A binder for the phage gp6-like head-tail connector protein from Chromobacteriaceae faces a chemically mixed site. Its mostly helical surface sets alanines and larger nonpolar side chains among arginines, acids and neutral polar groups, and any polar group that loses its water on binding needs something in return.

Target sequence: MAAEVIRRSPAAVLTLDEVREQCRIDADLTDDDALLQMIERAAVASAEARIGGPLLLAECRETLDAWPGLPWLYLDIAGGREVVAIEALQQGQRQPLPLDAFHIERGERRLCIKPLQGWPAVDPVPGAIAIVYRAGFAEAGPDVPEDVRQWLRFRVATLYAYREEVSAGSVVALPDSLVDSLIAHYRPTESPL

Starting minibinder, 63 residues: SDFRERIEELAEEAARRLREASGSEDEDLVFVKIIERFREIEAEYPDVDLSEGVDLFFEVFRR

This is the structural model for those sequences.
């Protein structure tokens, strides 16, 4: 089983002004804008890795070799919202499967797919099943949950301070356990299958 | 282009190093060093859009 984000939002979660404010940089000082953009993107990537899914709405593709033995399937990427398409290899041809053959519901952190009349037949080959779905916690940065936004603010300040401290020959960091606790509850708790 | 190739190589190195890192302190140190190298490359190509370089980096980094 392999799940990947195939189309990401190009938008930032924190604006450059929000990053400057957090790092105590003068609002009209733009010399470091590329640095700040990089730091924001790194903080978002770090949050997404810890949560297991994209913060802003994205399109995801997940492939399976076969349906599970259980009458339900949790999609791997956290924050799943809706299934766009399901395809299967059937008698040597990749066929779209009708979405109304499935009951699709949101679990606590993951989408769940349940067949209404059993799983459709698929050819016994690797990657026989492909599922395209949307995942994410918000459409735009301001709508990202406040605790995630606060985690991102701490992270950008940490990365910015590290850069200055490393350049000066010293290293200072916030403890991971304190900062990571802000977003730990977004991690999926459903059994992956 | 030469710029794209250098950014792609940096992003691949970053992804590799972060997979090898343990703990947040190691991750932060890797990111800081990668960011400094990104700025060095960027300075060599003053006509390139800064946002384009960042976008390319993360497109490759997240592969």
């Amino acid at each position: 089983m392999a799940a990947e984000v195939i189309r990401r939002s190009p938008a930032a979660v924190l604006t450059l002004d929000e990053v400057r404010e957090q790092c105590r940089i003068d609002a009209d000082l733009t010399d470091d804008d590329a640095l700040l953009q990089m730091i924001e993107r790194a903080a978002v990537a770090s949050a997404e890795a810890r949560i297991g899914g994209p913060l802003l709405l994205a399109e995801c593709r997940e492939t399976l070799d076969a349906w599970p033995g259980l009458p339900w399937l949790y999609l791997d990427i956290a924050g799943g919202r809706e299934v766009v398409a399901i395809e299967a290899l059937q008698q040597g041809q990749r066929q779209p499967l009708p979405l109304d053959a499935f009951h699709i519901e949101r679990g606590e952190r993951r989408l769940c797919i349940k067949p209404l009349q059993g799983w459709p037949a698929v050819d016994p080959v690797p990657g026989a099943i492909a599922i395209v779905y949307r995942a994410g916690f918000a459409e735009a940065g301001p709508d990202v949950p406040e605790d995630v936004r606060q985690w991102l603010r701490f992270r950008v300040a940490t990365l910015y301070a590290y850069r200055e401290e490393v350049s000066a020959g010293s290293v200072v960091a916030l403890p991971d356990s304190l900062v990571d606790s802000l977003i730990a509850h977004y991690r999926p708790t459903e059994s992956p299958l | 282009s030469d710029f794209r190739e250098r950014i792609e190589e940096l992003a691949e190195e970053a992804a590799r190093r972060l997979r090898e890192a343990s703990g947040s302190e190691d991750e932060d140190l890797v990111f800081v060093k990668i960011i400094e190298r990104f700025r060095e490359i960027e300075a060599e190509y003053p006509d390139v859009d800064l946002s384009e370089g960042v976008d390319l980096f993360f497109e490759v980094f997240r592969r």

All structures and outcomes here come from computed predictions of the interface, not from measurements. Each design makes one substitution in the parent, meaning the best binder up to that point.

The first design puts tyrosine in place of Arg62, on binder helix 3. The starting binder has no reliably modelled position on the target, so the arginine's contacts are unknown. The predicted consequence for complex formation is a gain. Tyr62 rests against target Arg8, where a neutral ring is probably a better neighbour than another positive charge. This design becomes the parent.

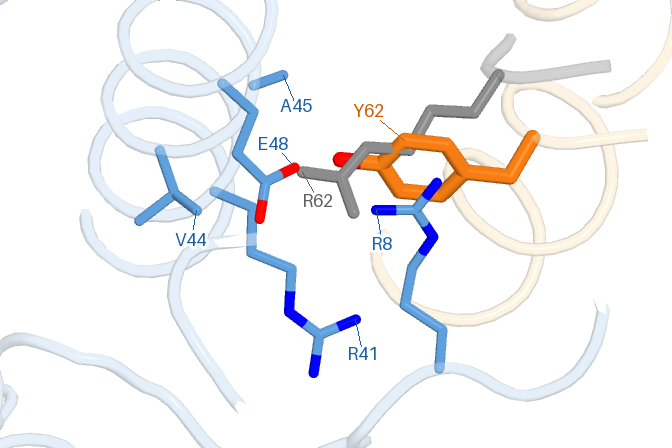
Tyrosine (orange) in place of binder Arg62 (gray), with target Arg8, Arg41, Ala45 and Glu48 in blue. The close-ups each come from a single predicted structure, whose polar contacts are dashed; the description keeps to bonds found in a majority of the models.

Next comes methionine in place of Arg39, a helix 2 residue that forms a salt bridge with target Asp32 but also lies near target Arg163. For this variant, the computed affinity holds about steady. Met39 lies against target Ala34 and Leu35, so nonpolar contact and relief from repulsion may offset the lost salt bridge. The parent keeps Arg39.

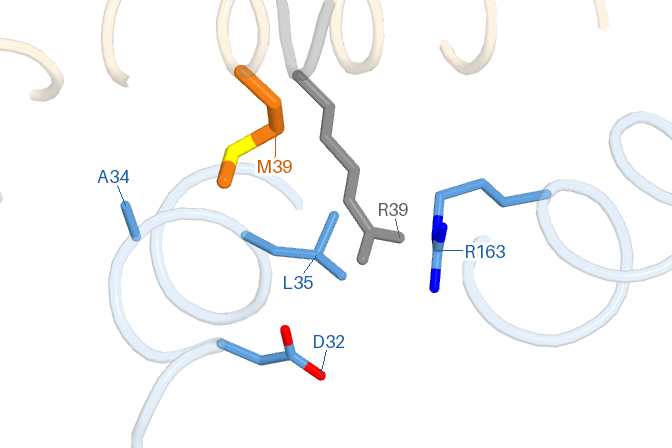
Methionine in place of binder Arg39, with target Asp32, Ala34, Leu35 and Arg163.

Valine in place of Ile35 shortens a helix 2 side chain that touches target Met38 and Ile39. The binder bearing valine is predicted to stick worse than the parent, and its placement becomes uncertain. Isoleucine's extra carbon probably helps fill this nonpolar patch, and Ile35 stays.

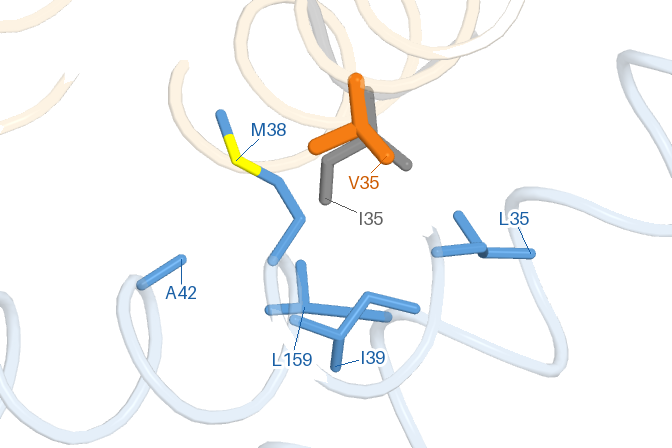
Valine in place of binder Ile35, with target Leu35, Met38, Ile39 and Leu159.

Isoleucine in place of Leu50 moves the branch point of a helix 3 side chain that contacts target Ala34. Predicted affinity stays about the same. Ile50 meets the same alanine, suggesting that either shape serves here. Leu50 is retained.

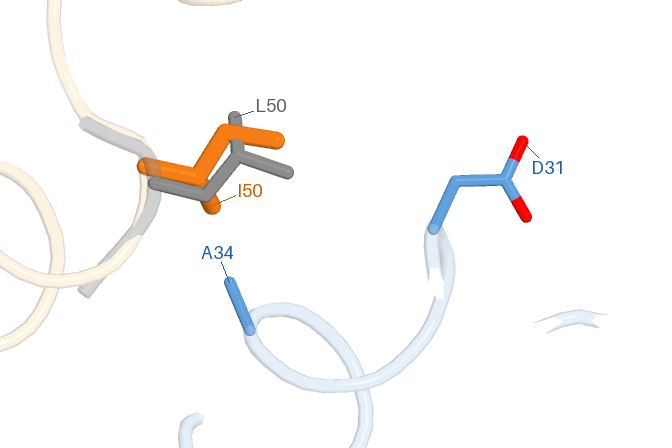
Isoleucine in place of binder Leu50, with target Asp31 and Ala34.

Further along helix 3, isoleucine in place of Phe58 removes a ring that lies against target Met38 and Arg41. The modelled result is a loss in binding, with no dependable arrangement of the complex. A shorter, branched side chain probably cannot span the methionine and the arginine as the ring does. Phe58 stays.

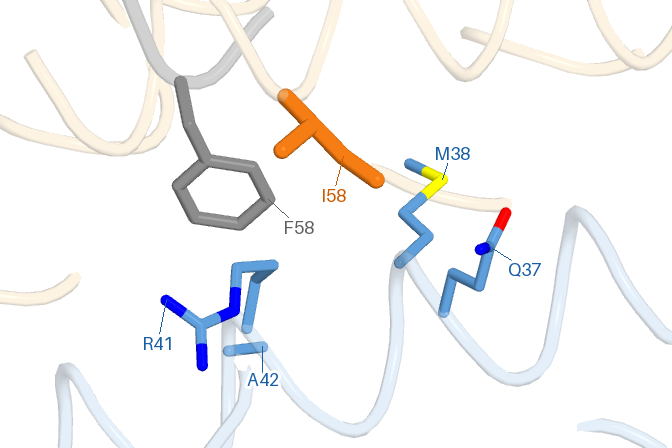
Isoleucine in place of binder Phe58, with target Gln37, Met38, Arg41 and Ala42.

Tyrosine in place of Asp55 changes a helix 3 residue that forms a salt bridge with target Arg41. For this variant, the expected affinity declines, and the binder cannot be placed with confidence. The lost charge pair, the added bulk or both may be responsible. The parent keeps Asp55.

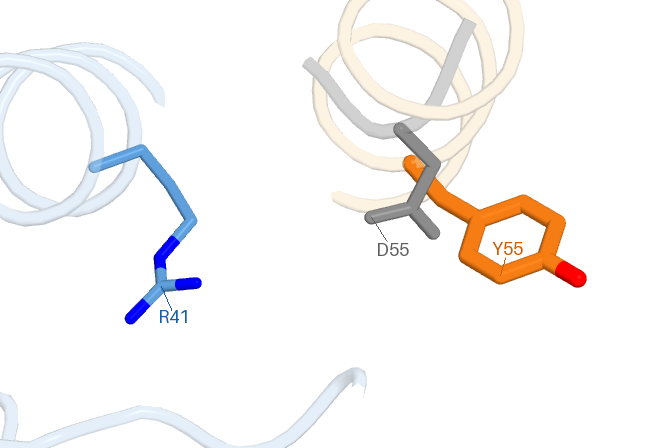
Tyrosine in place of binder Asp55, with target Arg41.

Tyrosine in place of Val54 puts a ring at a helix 3 position touching target Ala34, Gln37, Met38 and Arg41. This binder is predicted to stick far worse than the parent and has no well-defined bound position. The space among those residues is probably too small for tyrosine, and Val54 remains.

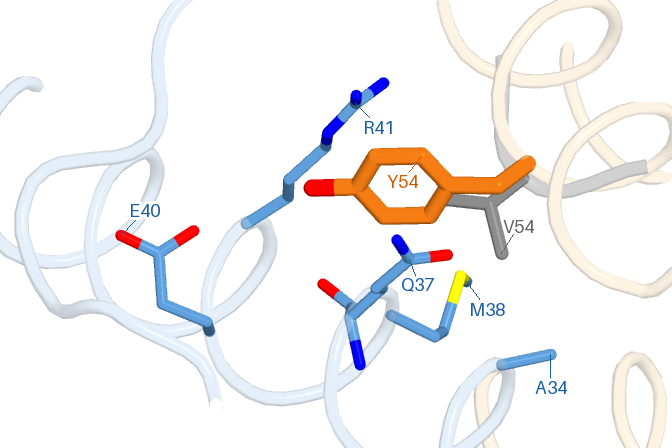
Tyrosine in place of binder Val54, overlaid on the parent's pose, with target Ala34, Gln37, Met38 and Arg41.

Leucine in place of Val54 presents the same target residues with an aliphatic side chain one carbon larger than valine. Predicted affinity goes down, though less than with tyrosine, and the placement is again uncertain. Both results fit a snug space in which the penalty grows with size. Val54 stays.

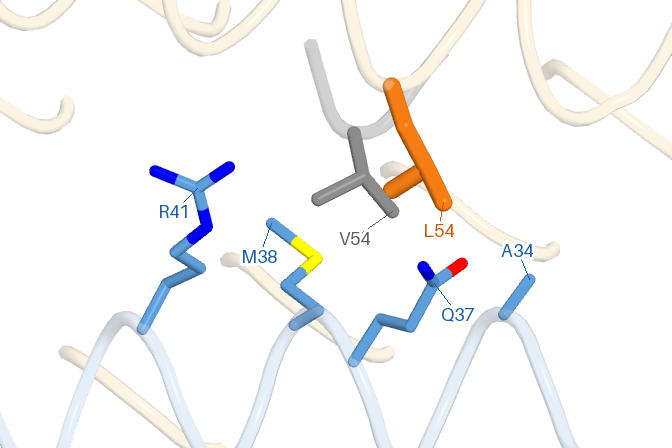
Leucine in place of binder Val54, with target Ala34, Gln37, Met38 and Arg41.

Histidine in place of Ser51 alters a helix 3 residue that hydrogen-bonds to target Gln37. The predicted effect on complex formation is a large gain. His51 keeps that bond and also rests on target Asp33 and Ala34, while binder Asp55 gains a hydrogen bond to Gln37. Some contacts lapse: binder Ile35 with target Ile39, binder Glu36 with target Arg163, and binder Val54 with target Arg41. The ring likely helps by covering more surface while preserving serine's polar role. This design becomes the parent.

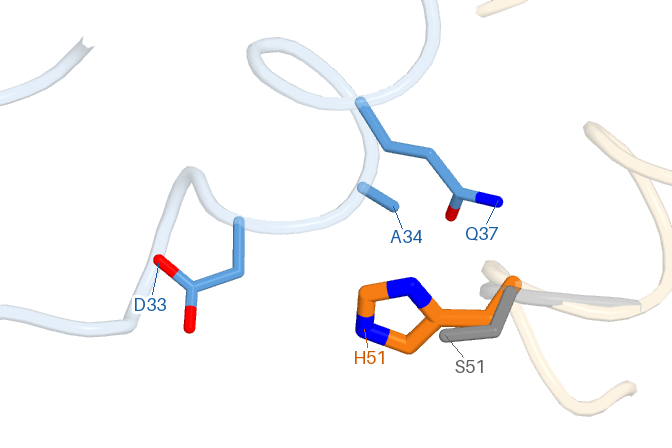
Histidine in place of binder Ser51, with target Asp33, Ala34 and Gln37.

Isoleucine in place of Phe58 is now tried in this parent, where the ring touches target Met38, Arg41 and Ala42. The computed affinity declines sharply, and no reliable complex emerges. His51 apparently cannot make up for the missing ring, so Phe58 is retained.

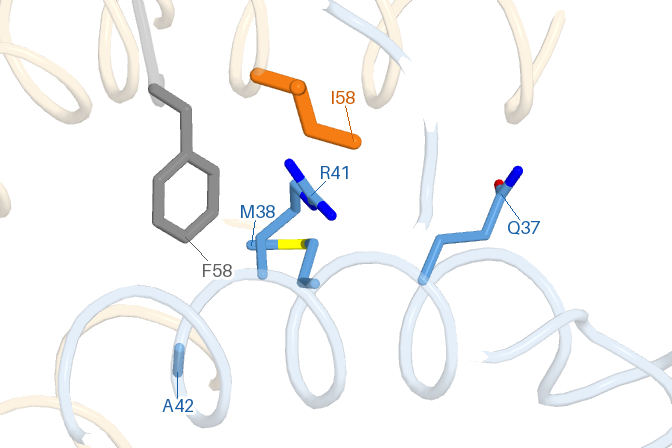
Isoleucine in place of binder Phe58, shown with target Gln37, Met38, Arg41 and Ala42.

On helix 2, tryptophan in place of Phe31 enlarges a ring that sits against target Ala42. The binder bearing tryptophan is predicted to stick better than the parent. Trp31 keeps the alanine contact and hydrogen-bonds to target Ser46, as binder Glu27 now does too. The likely advantage is the indole NH, a donor that phenylalanine lacks. Trp31 is carried forward.

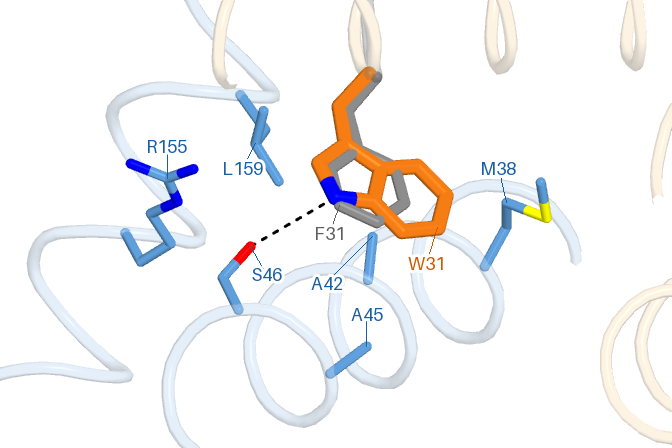
Tryptophan in place of binder Phe31, with target Met38, Ala42, Ser46 and Arg155.

Asparagine in place of Asp26 neutralizes a helix 2 residue that has no consistent contact with the target. Predicted affinity is essentially unchanged. Asn26 finds no lasting partner either, which probably explains why the charge matters little. The parent keeps Asp26.

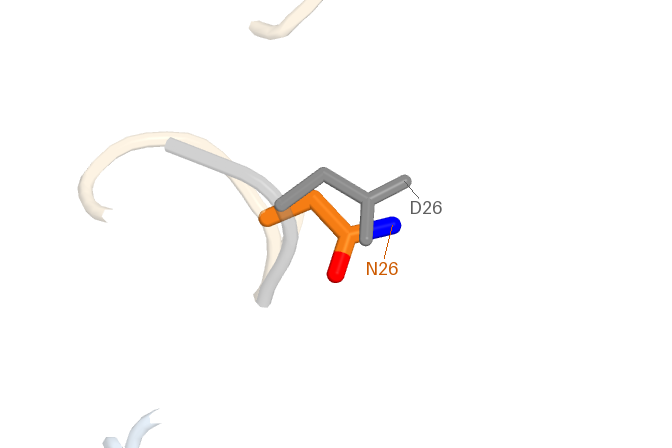
Asparagine in place of binder Asp26, with no target residue near enough to draw.

Aspartate in place of Glu36 shortens a helix 2 acid that only grazes target Val166. This makes no clear difference to predicted complex formation. Asp36 brushes target Arg163, Val166 and Ser167, contacts that seem too light to matter. Glu36 remains.

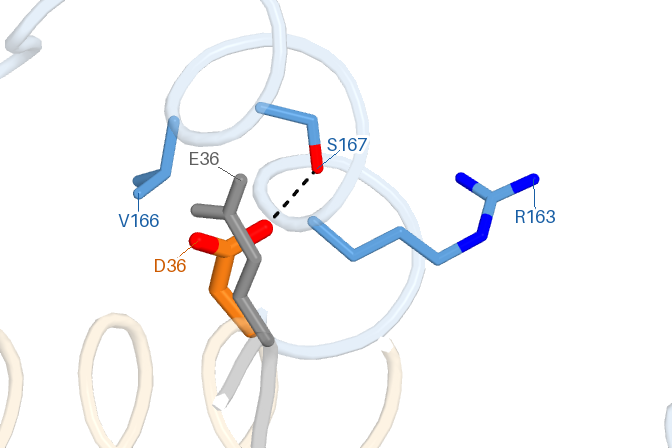
Aspartate in place of binder Glu36, with target Arg163, Val166 and Ser167.

Leucine in place of Asp28 removes a helix 2 charge that pairs with target Arg155 but also sits near target Asp176. For this variant, the modelled affinity improves. Leu28 nestles against target Arg155, Thr158 and Leu159. Binder Ile35 also reaches Leu159, while binder Val54 loses touch with target Ala34. Nonpolar packing and the removal of repulsion between acids probably outweigh the salt bridge. This design becomes the parent.

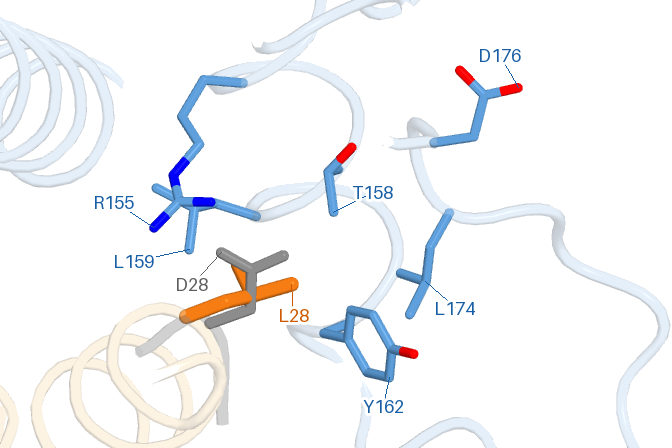
Leucine in place of binder Asp28, with target Arg155, Thr158, Leu159 and Asp176.

Tyrosine in place of Glu36 adds a ring where the current parent makes no persistent target contact. This binder is expected to stick about as well as the parent. Tyr36 lies along target Glu164, Glu165 and Val166, binder Leu29 meets target Ala168, and binder Arg39 forms a salt bridge with Glu164. These added contacts do not explain the flat outcome. Glu36 is kept.

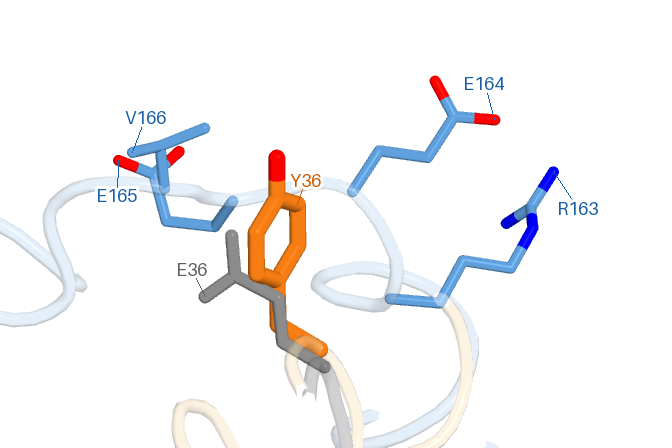
Tyrosine in place of binder Glu36, with target Arg163, Glu164, Glu165 and Val166.

Leucine in place of Phe58 offers another nonpolar shape where the ring meets target Met38, Arg41 and Ala42. Predicted affinity goes down. Of those partners, Leu58 keeps only Arg41. Binder Ile35 shifts from target Met38 to Ile39, binder Val54 regains target Ala34, and binder Asp55 loses its hydrogen bond to target Gln37. Together with the isoleucine results, this suggests that the position needs the ring's reach and flat face as well as its nonpolar character. Phe58 stays.

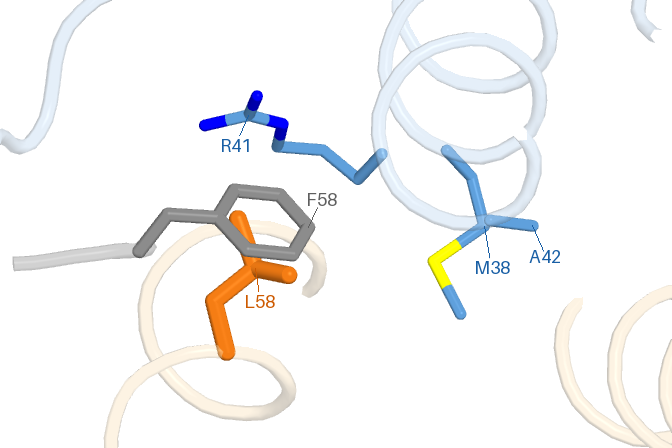
Leucine in place of binder Phe58, with target Met38, Arg41 and Ala42.

The best design overall carries tyrosine in place of Arg62, histidine in place of Ser51, tryptophan in place of Phe31 and leucine in place of Asp28. It is predicted to bind far better than the starting binder, and its interface is modelled with confidence.

Final sequence: SDFRERIEELAEEAARRLREASGSEDELLVWVKIIERFREIEAEYPDVDLHEGVDLFFEVFYR

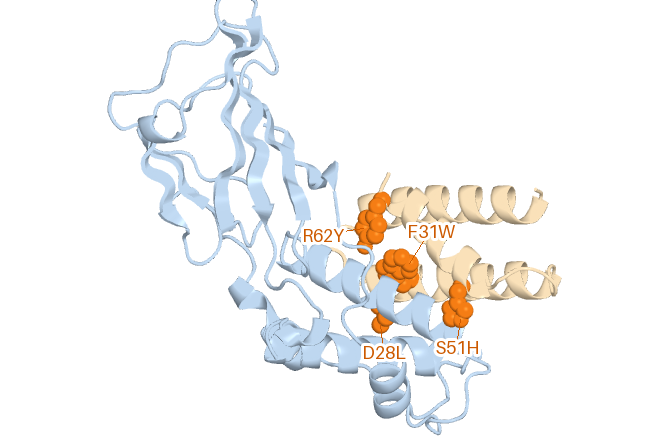
The final complex, with the target in pale blue, the binder in pale orange and the substituted side chains as orange spheres.

The predictions favor a binder whose helices 2 and 3 gather nonpolar side chains around target Met38, here Ile35, Phe38, Val54, Phe57 and Phe58. Where tested, this core is particular about shape, preferring isoleucine's length at binder position 35, a compact valine at 54 and an aromatic ring at 58. Binder Leu28 extends the nonpolar contact to target Thr158 and Leu159, and binder Val32, which is untested, covers target Tyr162.

Around that core, the predictions favor rings that carry a polar group: histidine at binder position 51 for target Gln37, tryptophan at 31 for target Ala42 and Ser46, and tyrosine at 62 against target Arg8. Acids complete the modelled interface, with binder Asp55 hydrogen-bonding to target Gln37 and the untested binder Glu27 pairing with target Arg50 and Arg155. The substitutions tried at binder positions 26, 36, 39 and 50 make little predicted difference. The changes to avoid, on these predictions, are shortening Ile35, enlarging Val54, putting tyrosine in place of Asp55 and trading the ring of Phe58 for a branched aliphatic side chain.